# Shaping an antibody interface against CbpM, swap by swap

The target is the chaperone modulator CbpM from Oxalobacteraceae, possibly a single domain of it: MEIEDAIESGQSGICTIEEIAKASGLSLAEVQALVDFGLLVPLDELIEPARFHKDYVRTAVVARRLRDDFELDARGVAVALMLMQRIDALEEELRTRR

The starting binder is an antibody Fv: VH: EVKLVESGGGLVQPGGSRKLSCAASGFIFLNYNMAWVRQAPGKGPEWVAFIQKDGDEKYYADTVTGRFTISRENAKNTLYLEMSSLRSEDTAMYYCARTPNQDTDTRLAAYWGQGTSVTVSS VL: DVVMTQTPLSLPVSLGDQASISCRSSQSLLDSDGDNYLHWYLQKPGQSPKLLIYKASKRVSGVPDRFSGSGSGTDFTLKISRVEAEDLGVYFCSQSLTYPVTFGGGTKLEIK

The site combines helical target residues (Val35, Asp36, Phe37, Arg75, Val79 and Met82) with a loop region comprising Gly38 and Val41 through Glu48. In that loop, acidic side chains sit among hydrophobic ones.

Binder residues are labelled VH or VL, and numbering is sequential along each chain. All structures and outcomes here come from a prediction model, so real binding may differ. Each mutant is built on, and compared with, the best design so far: the incumbent. The first incumbent is the starting Fv, which the model cannot place on the target with confidence.

## 1. VH p.Asp103Pro, VH p.Thr104Tyr and VL p.Ser61Trp

With these swaps in CDR-H3 and CDR-L2, the modelled interface deteriorates. They trade an acid for rigid proline and two small polar side chains for aromatics. Neither design has a reliable pose, so contacts cannot explain the decline, and the starting Fv stays.

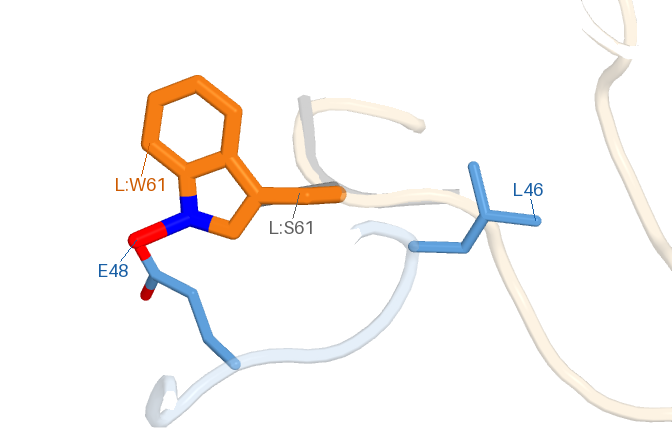
VL p.Ser61Trp near target Leu46 and Glu48, with the old side chain in gray, the new one in orange and target residues in blue. Each close-up shows one of several predicted models, with close polar atoms joined by dashes; the description keeps to bonds found in a majority of the models.

## 2. VH p.Asn101Pro

The modelled interface deteriorates with this CDR-H3 swap too. Proline removes a polar amide and restricts the backbone. Either change could matter, but with docking uncertain before and after, that is conjecture. The mutant is dropped.

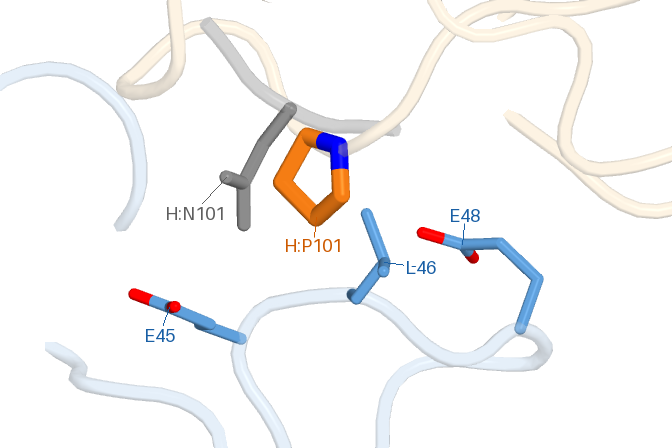
VH p.Asn101Pro with target Glu45, Leu46 and Glu48.

## 3. VH p.Leu30Met and VH p.Tyr32Phe

This CDR-H1 pair leaves the modelled interface about level. Both swaps are conservative: one makes a hydrophobic side chain more flexible, and the other removes a ring hydroxyl. The Fv still finds no clear position on the target, and neither swap is kept.

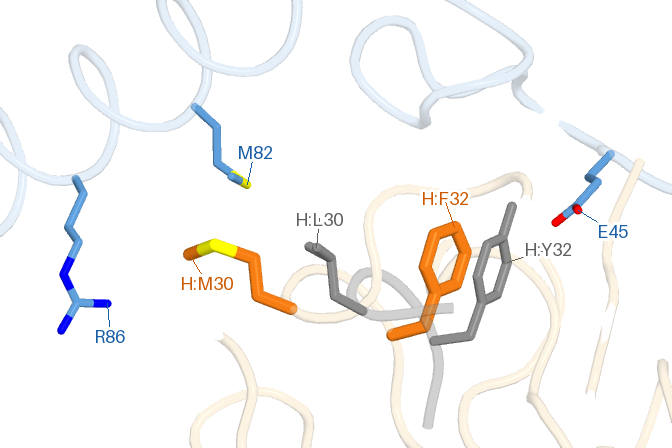
VH p.Leu30Met and p.Tyr32Phe with target Glu45, Met82 and Arg86.

## 4. VH p.Ile28His, VH p.Asn31Gly and VH p.Asn101Gln

The modelled interface improves, and a credible pose appears. In CDR-H1, VH His28 packs against target Phe37 and Gly38 and hydrogen-bonds to the Phe37 backbone. Histidine can offer a flat packing face and a polar bond together, which isoleucine cannot.

VH Gly31 has no lasting target contact, while VH Gln101 in CDR-H3 only grazes target Val41 and Glu45. The histidine is the most visibly engaged, but the swaps arrive together and none can claim the gain alone. All three enter the new incumbent.

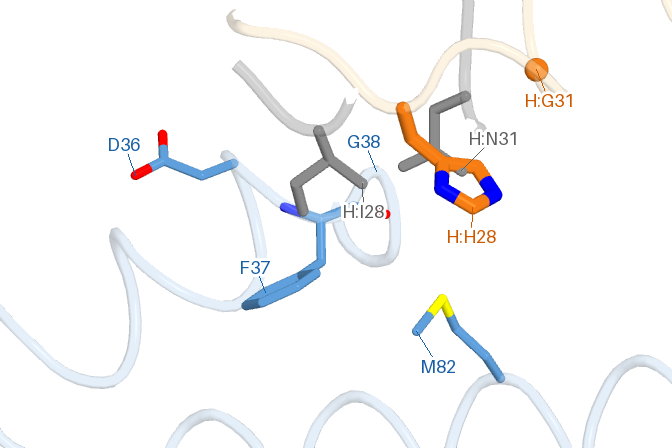
VH p.Ile28His and p.Asn31Gly with target Asp36, Phe37, Gly38 and Met82.

## 5. VL p.Arg59His

Histidine at this CDR-L2 position makes the modelled interface deteriorate. VL Arg59 only brushes target Ile47, yet the pose becomes unreliable without it. So faint a contact hardly explains the result, though losing a positive charge near an acidic loop may contribute. The arginine stays.

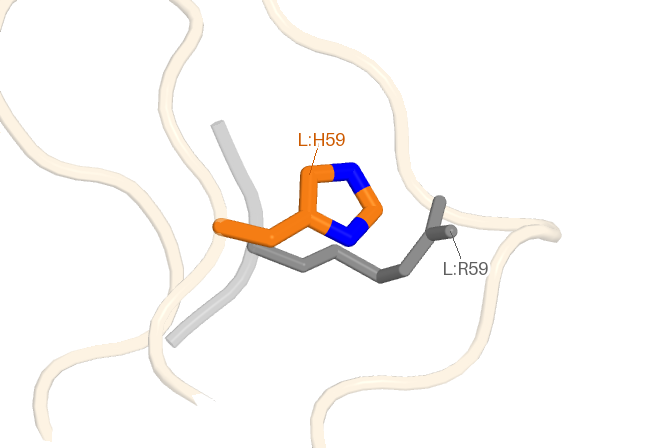
VL p.Arg59His, with no target residue close enough to be drawn.

## 6. VH p.Arg98Tyr, VH p.Gln101Leu and VL p.Tyr54Trp

The modelled interface deteriorates sharply, leaving no trustworthy pose. In the incumbent, VH Arg98 of CDR-H3 forms a salt bridge with target Glu45, and VH Gln101 lightly touches Val41 and Glu45. Framework residue VL Tyr54 hydrogen-bonds to target Asp44 and lies against Asp44, Leu46 and Ile47.

The mutant strips a charge, an amide and that hydroxyl from positions facing acids. This looks like a poor chemical match, although the blame cannot be divided. The incumbent holds.

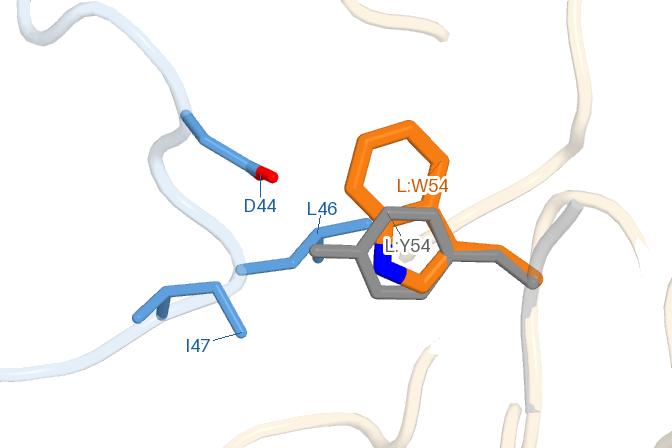
VL p.Tyr54Trp overlaid on the incumbent's pose, with target Asp44, Leu46 and Ile47.

## 7. VH p.Arg98Ile, VH p.Gln102Arg and VH p.Tyr111His

These CDR-H3 swaps bring a steep deterioration in the modelled interface, and docking becomes uncertain. Isoleucine cannot preserve the salt bridge from VH Arg98 to target Glu45, and histidine shrinks the ring that VH Tyr111 rests on target Leu46. An arginine at VH position 102, where glutamine skims Glu45, does not rescue the combination. Charge may need precise placement to be useful. All three are discarded.

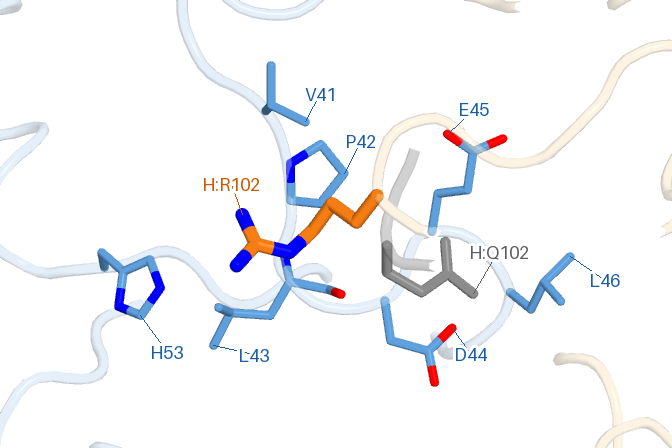
VH p.Gln102Arg overlaid on the incumbent's pose, with target Val41 through Leu46 and His53.

## 8. VH p.Pro100Leu

The modelled interface is essentially unchanged. VH Pro100 in CDR-H3 packs against target Glu45, and leucine extends that contact to Leu46. Hydrogen bonds also appear from the VH Gln101 backbone to target Glu45 and from VH Gln102 to the target Pro42 backbone. The added contacts bring no net gain, for reasons the structure leaves unclear, so proline remains.

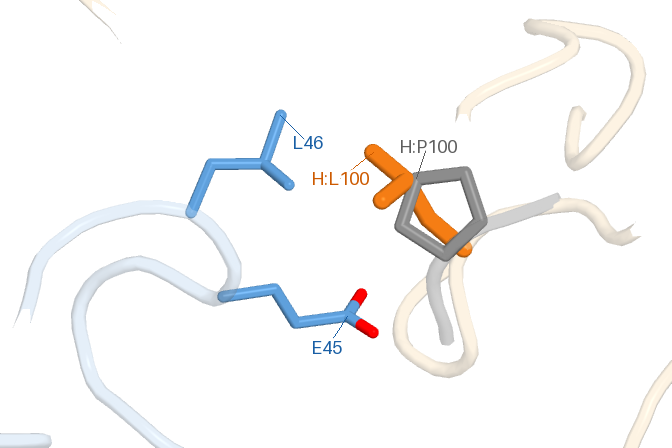
VH p.Pro100Leu with target Glu45 and Leu46.

## 9. VH p.Phe27Leu and VH p.Tyr111Lys

Together these make the modelled interface deteriorate, and the pose is no longer dependable. VH Phe27 in CDR-H1 has only a glancing contact with target Asp36, whereas VH Tyr111 sits against target Leu46. Lysine might seem suited to an acidic loop, but it is probably a poor substitute for a ring beside leucine. Either swap could be responsible, and both are dropped.

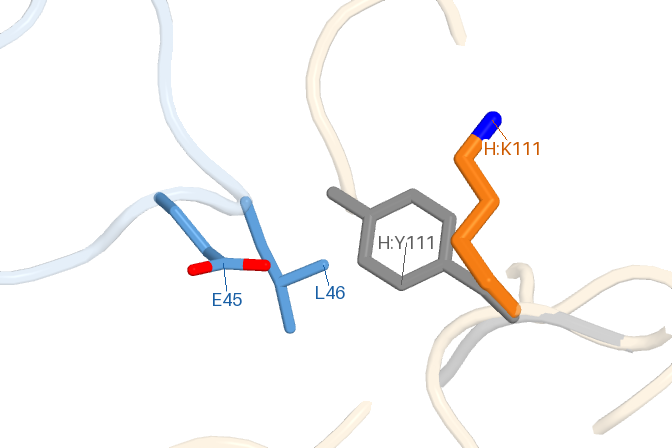
VH p.Tyr111Lys overlaid on the incumbent's pose, with target Glu45 and Leu46.

## 10. VH p.Phe27Met and VH p.Tyr32Ile

Replacing both CDR-H1 rings makes little difference to the modelled interface. The faint contacts of VH Phe27 with target Asp36 and VH Tyr32 with target Glu45 disappear, while the VH Gln101 backbone gains a hydrogen bond to Glu45. Neither ring seems essential in this pose when hydrophobic side chains take their places. The incumbent is retained.

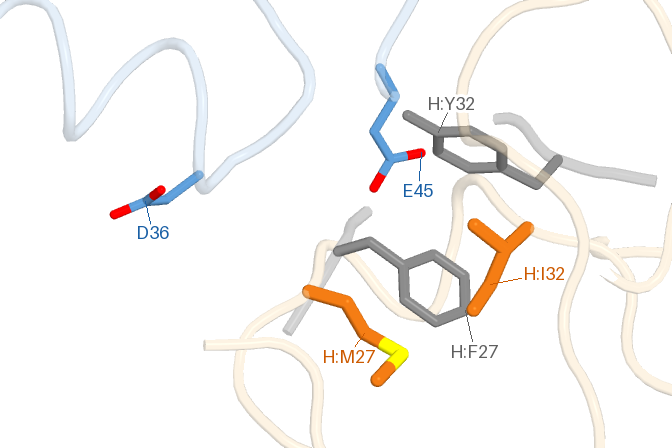
VH p.Tyr32Ile and p.Phe27Met with target Asp36 and Glu45.

## 11. VH p.Arg98His

On its own, this swap makes the modelled interface deteriorate. The incumbent's salt bridge to target Glu45 gives way to an uncertain pose. Histidine is shorter than arginine and mostly neutral at physiological pH, so it probably supplies neither the reach nor the charge. VH Arg98 stays.

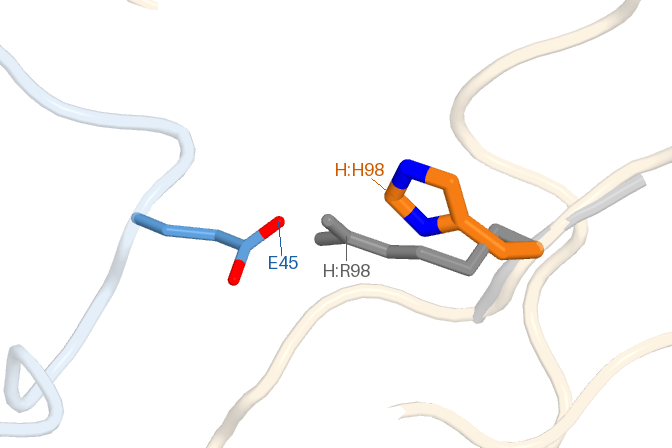
VH p.Arg98His overlaid on the incumbent's pose, with target Glu45.

## 12. VH p.Tyr32Asp

The modelled interface deteriorates badly. VH Tyr32 sits at the edge of target Glu45, and with aspartate there the model cannot settle on a pose. Since isoleucine was tolerated in mutant 10, losing the ring is unlikely to be the whole cause. Repulsion between neighbouring acids is a more plausible reason. The swap is rejected.

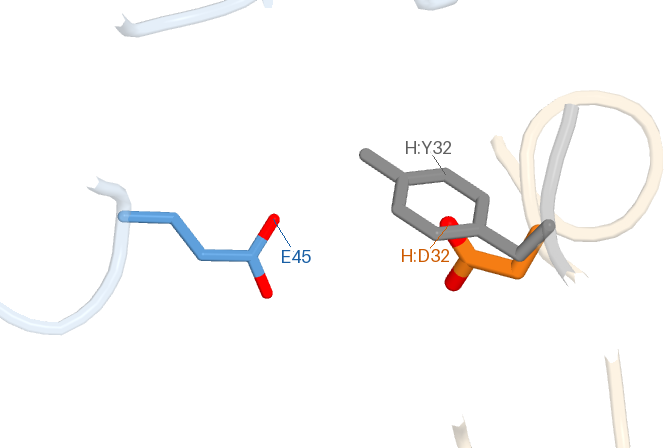
VH p.Tyr32Asp overlaid on the incumbent's pose, with target Glu45.

## 13. VH p.Pro100Tyr

Here the modelled interface improves greatly. Where proline packed against target Glu45, VH Tyr100 lies against Asp44 and Leu46. Its neighbours engage as well: VH Gln101 hydrogen-bonds to target Glu45, and VH Gln102 packs against target Gly38 and bonds to its backbone.

Leucine also removed the proline and reached Leu46, without benefit. The advantage therefore seems to lie in tyrosine's broad ring and polar tip, which suit a patch that is part hydrophobic and part acidic. This mutant becomes the incumbent.

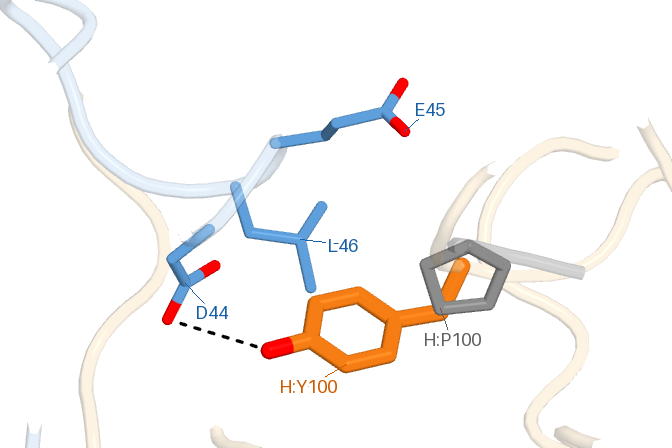
VH p.Pro100Tyr with target Asp44, Glu45 and Leu46.

## 14. VH p.Leu30Met, VH p.Thr99Pro and VH p.Gln102Ala

A large deterioration of the modelled interface follows, and the pose becomes doubtful. VH Leu30 and VH Thr99 have no stable target contacts in the incumbent. VH Gln102, however, packs against target Gly38 and Val41, hydrogen-bonds to the Gly38 backbone, and uses its own backbone to bond with Glu45.

Alanine removes most of that side chain, while proline may distort CDR-H3. These effects cannot be separated, and nothing is carried forward.

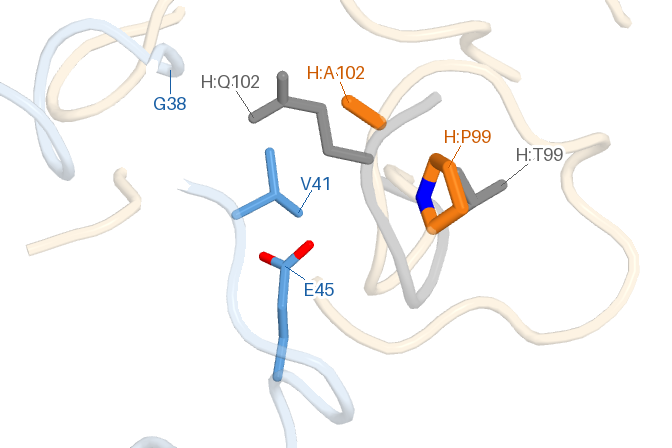
VH p.Gln102Ala and p.Thr99Pro overlaid on the incumbent's pose, with target Gly38, Val41 and Glu45.

## 15. VH p.Arg98Gln

The modelled interface deteriorates severely. The salt bridge to target Glu45 is gone, and VH Gln98 finds no lasting partner. VH Tyr32 also loses the hydrogen bond and packing it has by now with Glu45, and VH Gln101 loses a bond to the target Pro42 backbone.

New contacts from VH Tyr100 and the VH Gln101 backbone to target Glu45, and from VH Gln102 to target Asp44, do not compensate. As with histidine, polarity seems no substitute for a long, charged side chain. Arginine is kept.

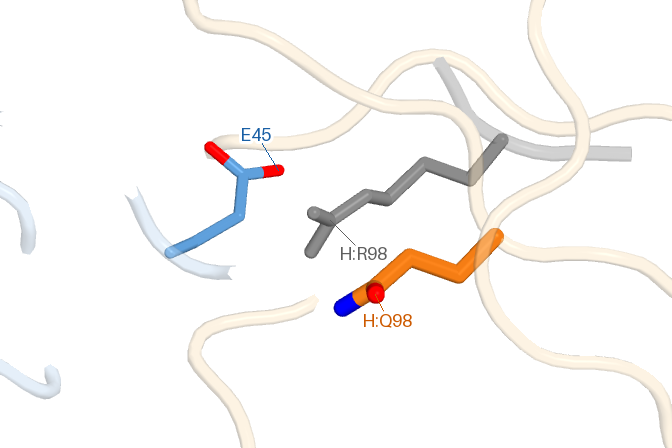
VH p.Arg98Gln with target Glu45.

## 16. VH p.Phe29Leu

With this CDR-H1 swap, the modelled interface improves. Neither side chain makes steady contact with the target, but the pose shifts. VH His28 gives up its bond to the target Phe37 backbone and its packing on Gly38. It now rests against target Asp36, with a hydrogen bond between their backbones. VH Leu30 reaches target Met82, and VH Tyr32 loses its bond to target Glu45.

The effect appears indirect: a smaller hydrophobic residue may let CDR-H1 settle differently against the helices. VH Leu29 joins the incumbent.

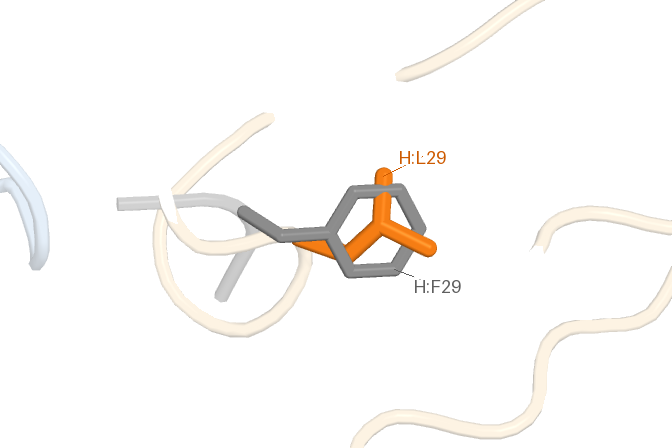
VH p.Phe29Leu, with no target residue close enough to be drawn.

## 17. VH p.Gly31Arg, VH p.Thr99Leu and VL p.Tyr54Asn

The modelled interface deteriorates drastically, with no convincing pose left. VH Gly31 lies just within reach of target Phe37 and Gly38, where arginine may not fit, and VH Thr99 grazes target Glu45. VL Tyr54 hydrogen-bonds to target Asp44 and packs against Asp44 and Leu46, a span that short asparagine is unlikely to cover. Any of these could contribute, and the incumbent stands.

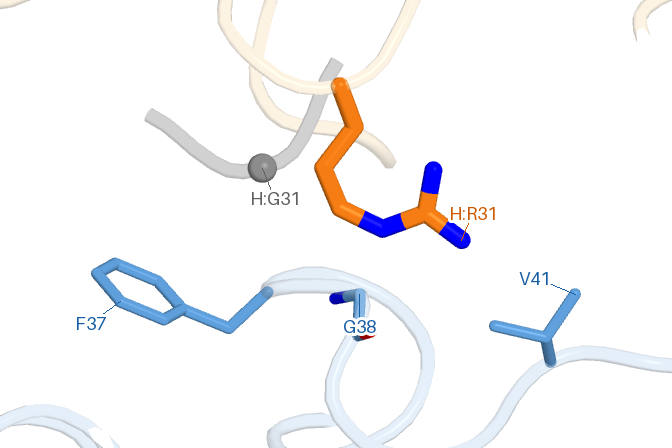
VH p.Gly31Arg with target Phe37, Gly38 and Val41.

## 18. VH p.Leu30Met and VH p.Tyr32Phe

The pair from mutant 3 returns, and this time the modelled interface improves. VH Leu30 touched target Met82, and methionine keeps that contact while adding Phe37. VH Tyr32 packed against target Gly38 and hydrogen-bonded to the Val35 backbone. Phenylalanine gives up that bond but spreads across target Asp36, Phe37 and Gly38.

Broader packing plausibly outweighs the lost bond, although neither swap is tested alone. The contrast with mutant 3 suggests that the pair helps only once CDR-H1 has a surface to lean on. Both are kept.

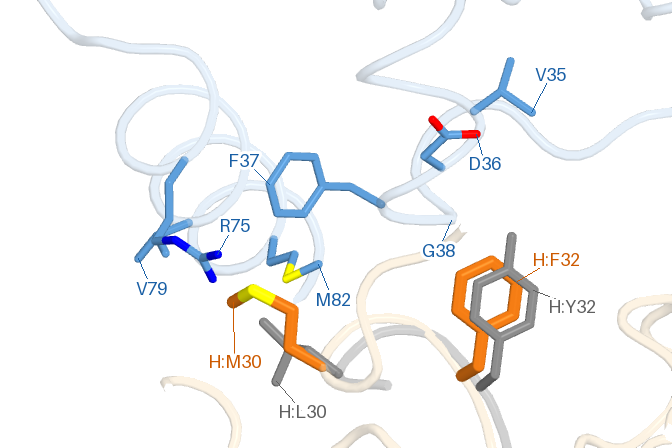
VH p.Tyr32Phe and p.Leu30Met with target Val35 through Gly38, Arg75, Val79 and Met82.

## The resulting design

Mutant 18 is the best overall, with a confidently modelled interface that is greatly improved over the start. It carries VH His28, Leu29, Met30, Gly31, Phe32, Tyr100 and Gln101, while VL is unchanged.

Its sequences are: VH: EVKLVESGGGLVQPGGSRKLSCAASGFHLMGFNMAWVRQAPGKGPEWVAFIQKDGDEKYYADTVTGRFTISRENAKNTLYLEMSSLRSEDTAMYYCARTYQQDTDTRLAAYWGQGTSVTVSS VL: DVVMTQTPLSLPVSLGDQASISCRSSQSLLDSDGDNYLHWYLQKPGQSPKLLIYKASKRVSGVPDRFSGSGSGTDFTLKISRVEAEDLGVYFCSQSLTYPVTFGGGTKLEIK

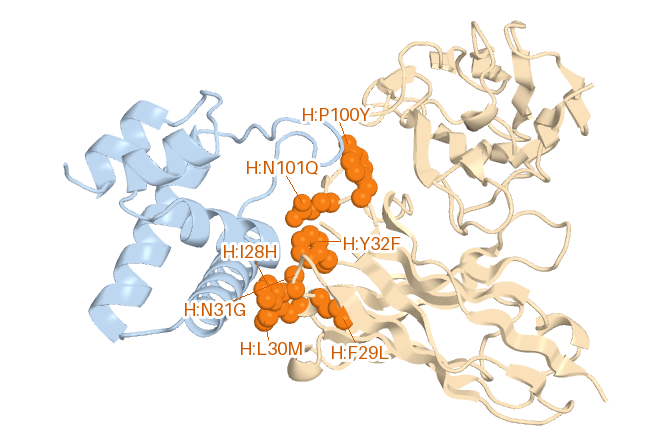
The final complex, with the target in pale blue, the binder in pale orange and side chains that differ from the start as orange spheres.

## What CbpM wants from a binder

At the target's acidic loop, the predictions favor a well-placed positive charge surrounded by tyrosines and amides. VH Arg98 forms the salt bridge to target Glu45, and every mutant replacing it does worse. VH Tyr100 hydrogen-bonds to target Asp44 and covers Asp44 through Leu46. VH Tyr111 and VL Tyr54 likewise combine packing with hydrogen bonds, to target Glu45 and Asp44 respectively. VH Gln101 engages target Val41 and Glu45, while VH Gln102 bonds to the target Pro42 backbone and lies against Leu43 and Asp44.

At the loop's far end, the model places hydrophobic VL Leu51 and Val60 against target Leu46. Small, polar VL Ser61 meets target Ile47 and Glu48 and hydrogen-bonds to the backbones of Leu46 and Glu48.

On the helical side, the predictions favor rings and flexible hydrophobic side chains. VH His28, Met30 and Phe32 gather around target Phe37, with contacts extending to Asp36, Gly38 and Met82. VH Leu29 appears to help indirectly.

The clearest things to avoid, by these predictions, are an acid at VH position 32, anything that sacrifices VH Arg98, and histidine in place of VL Arg59. Replacing VH Gln102, VH Tyr111 or VL Tyr54 also looks risky, though that evidence comes only from combined swaps.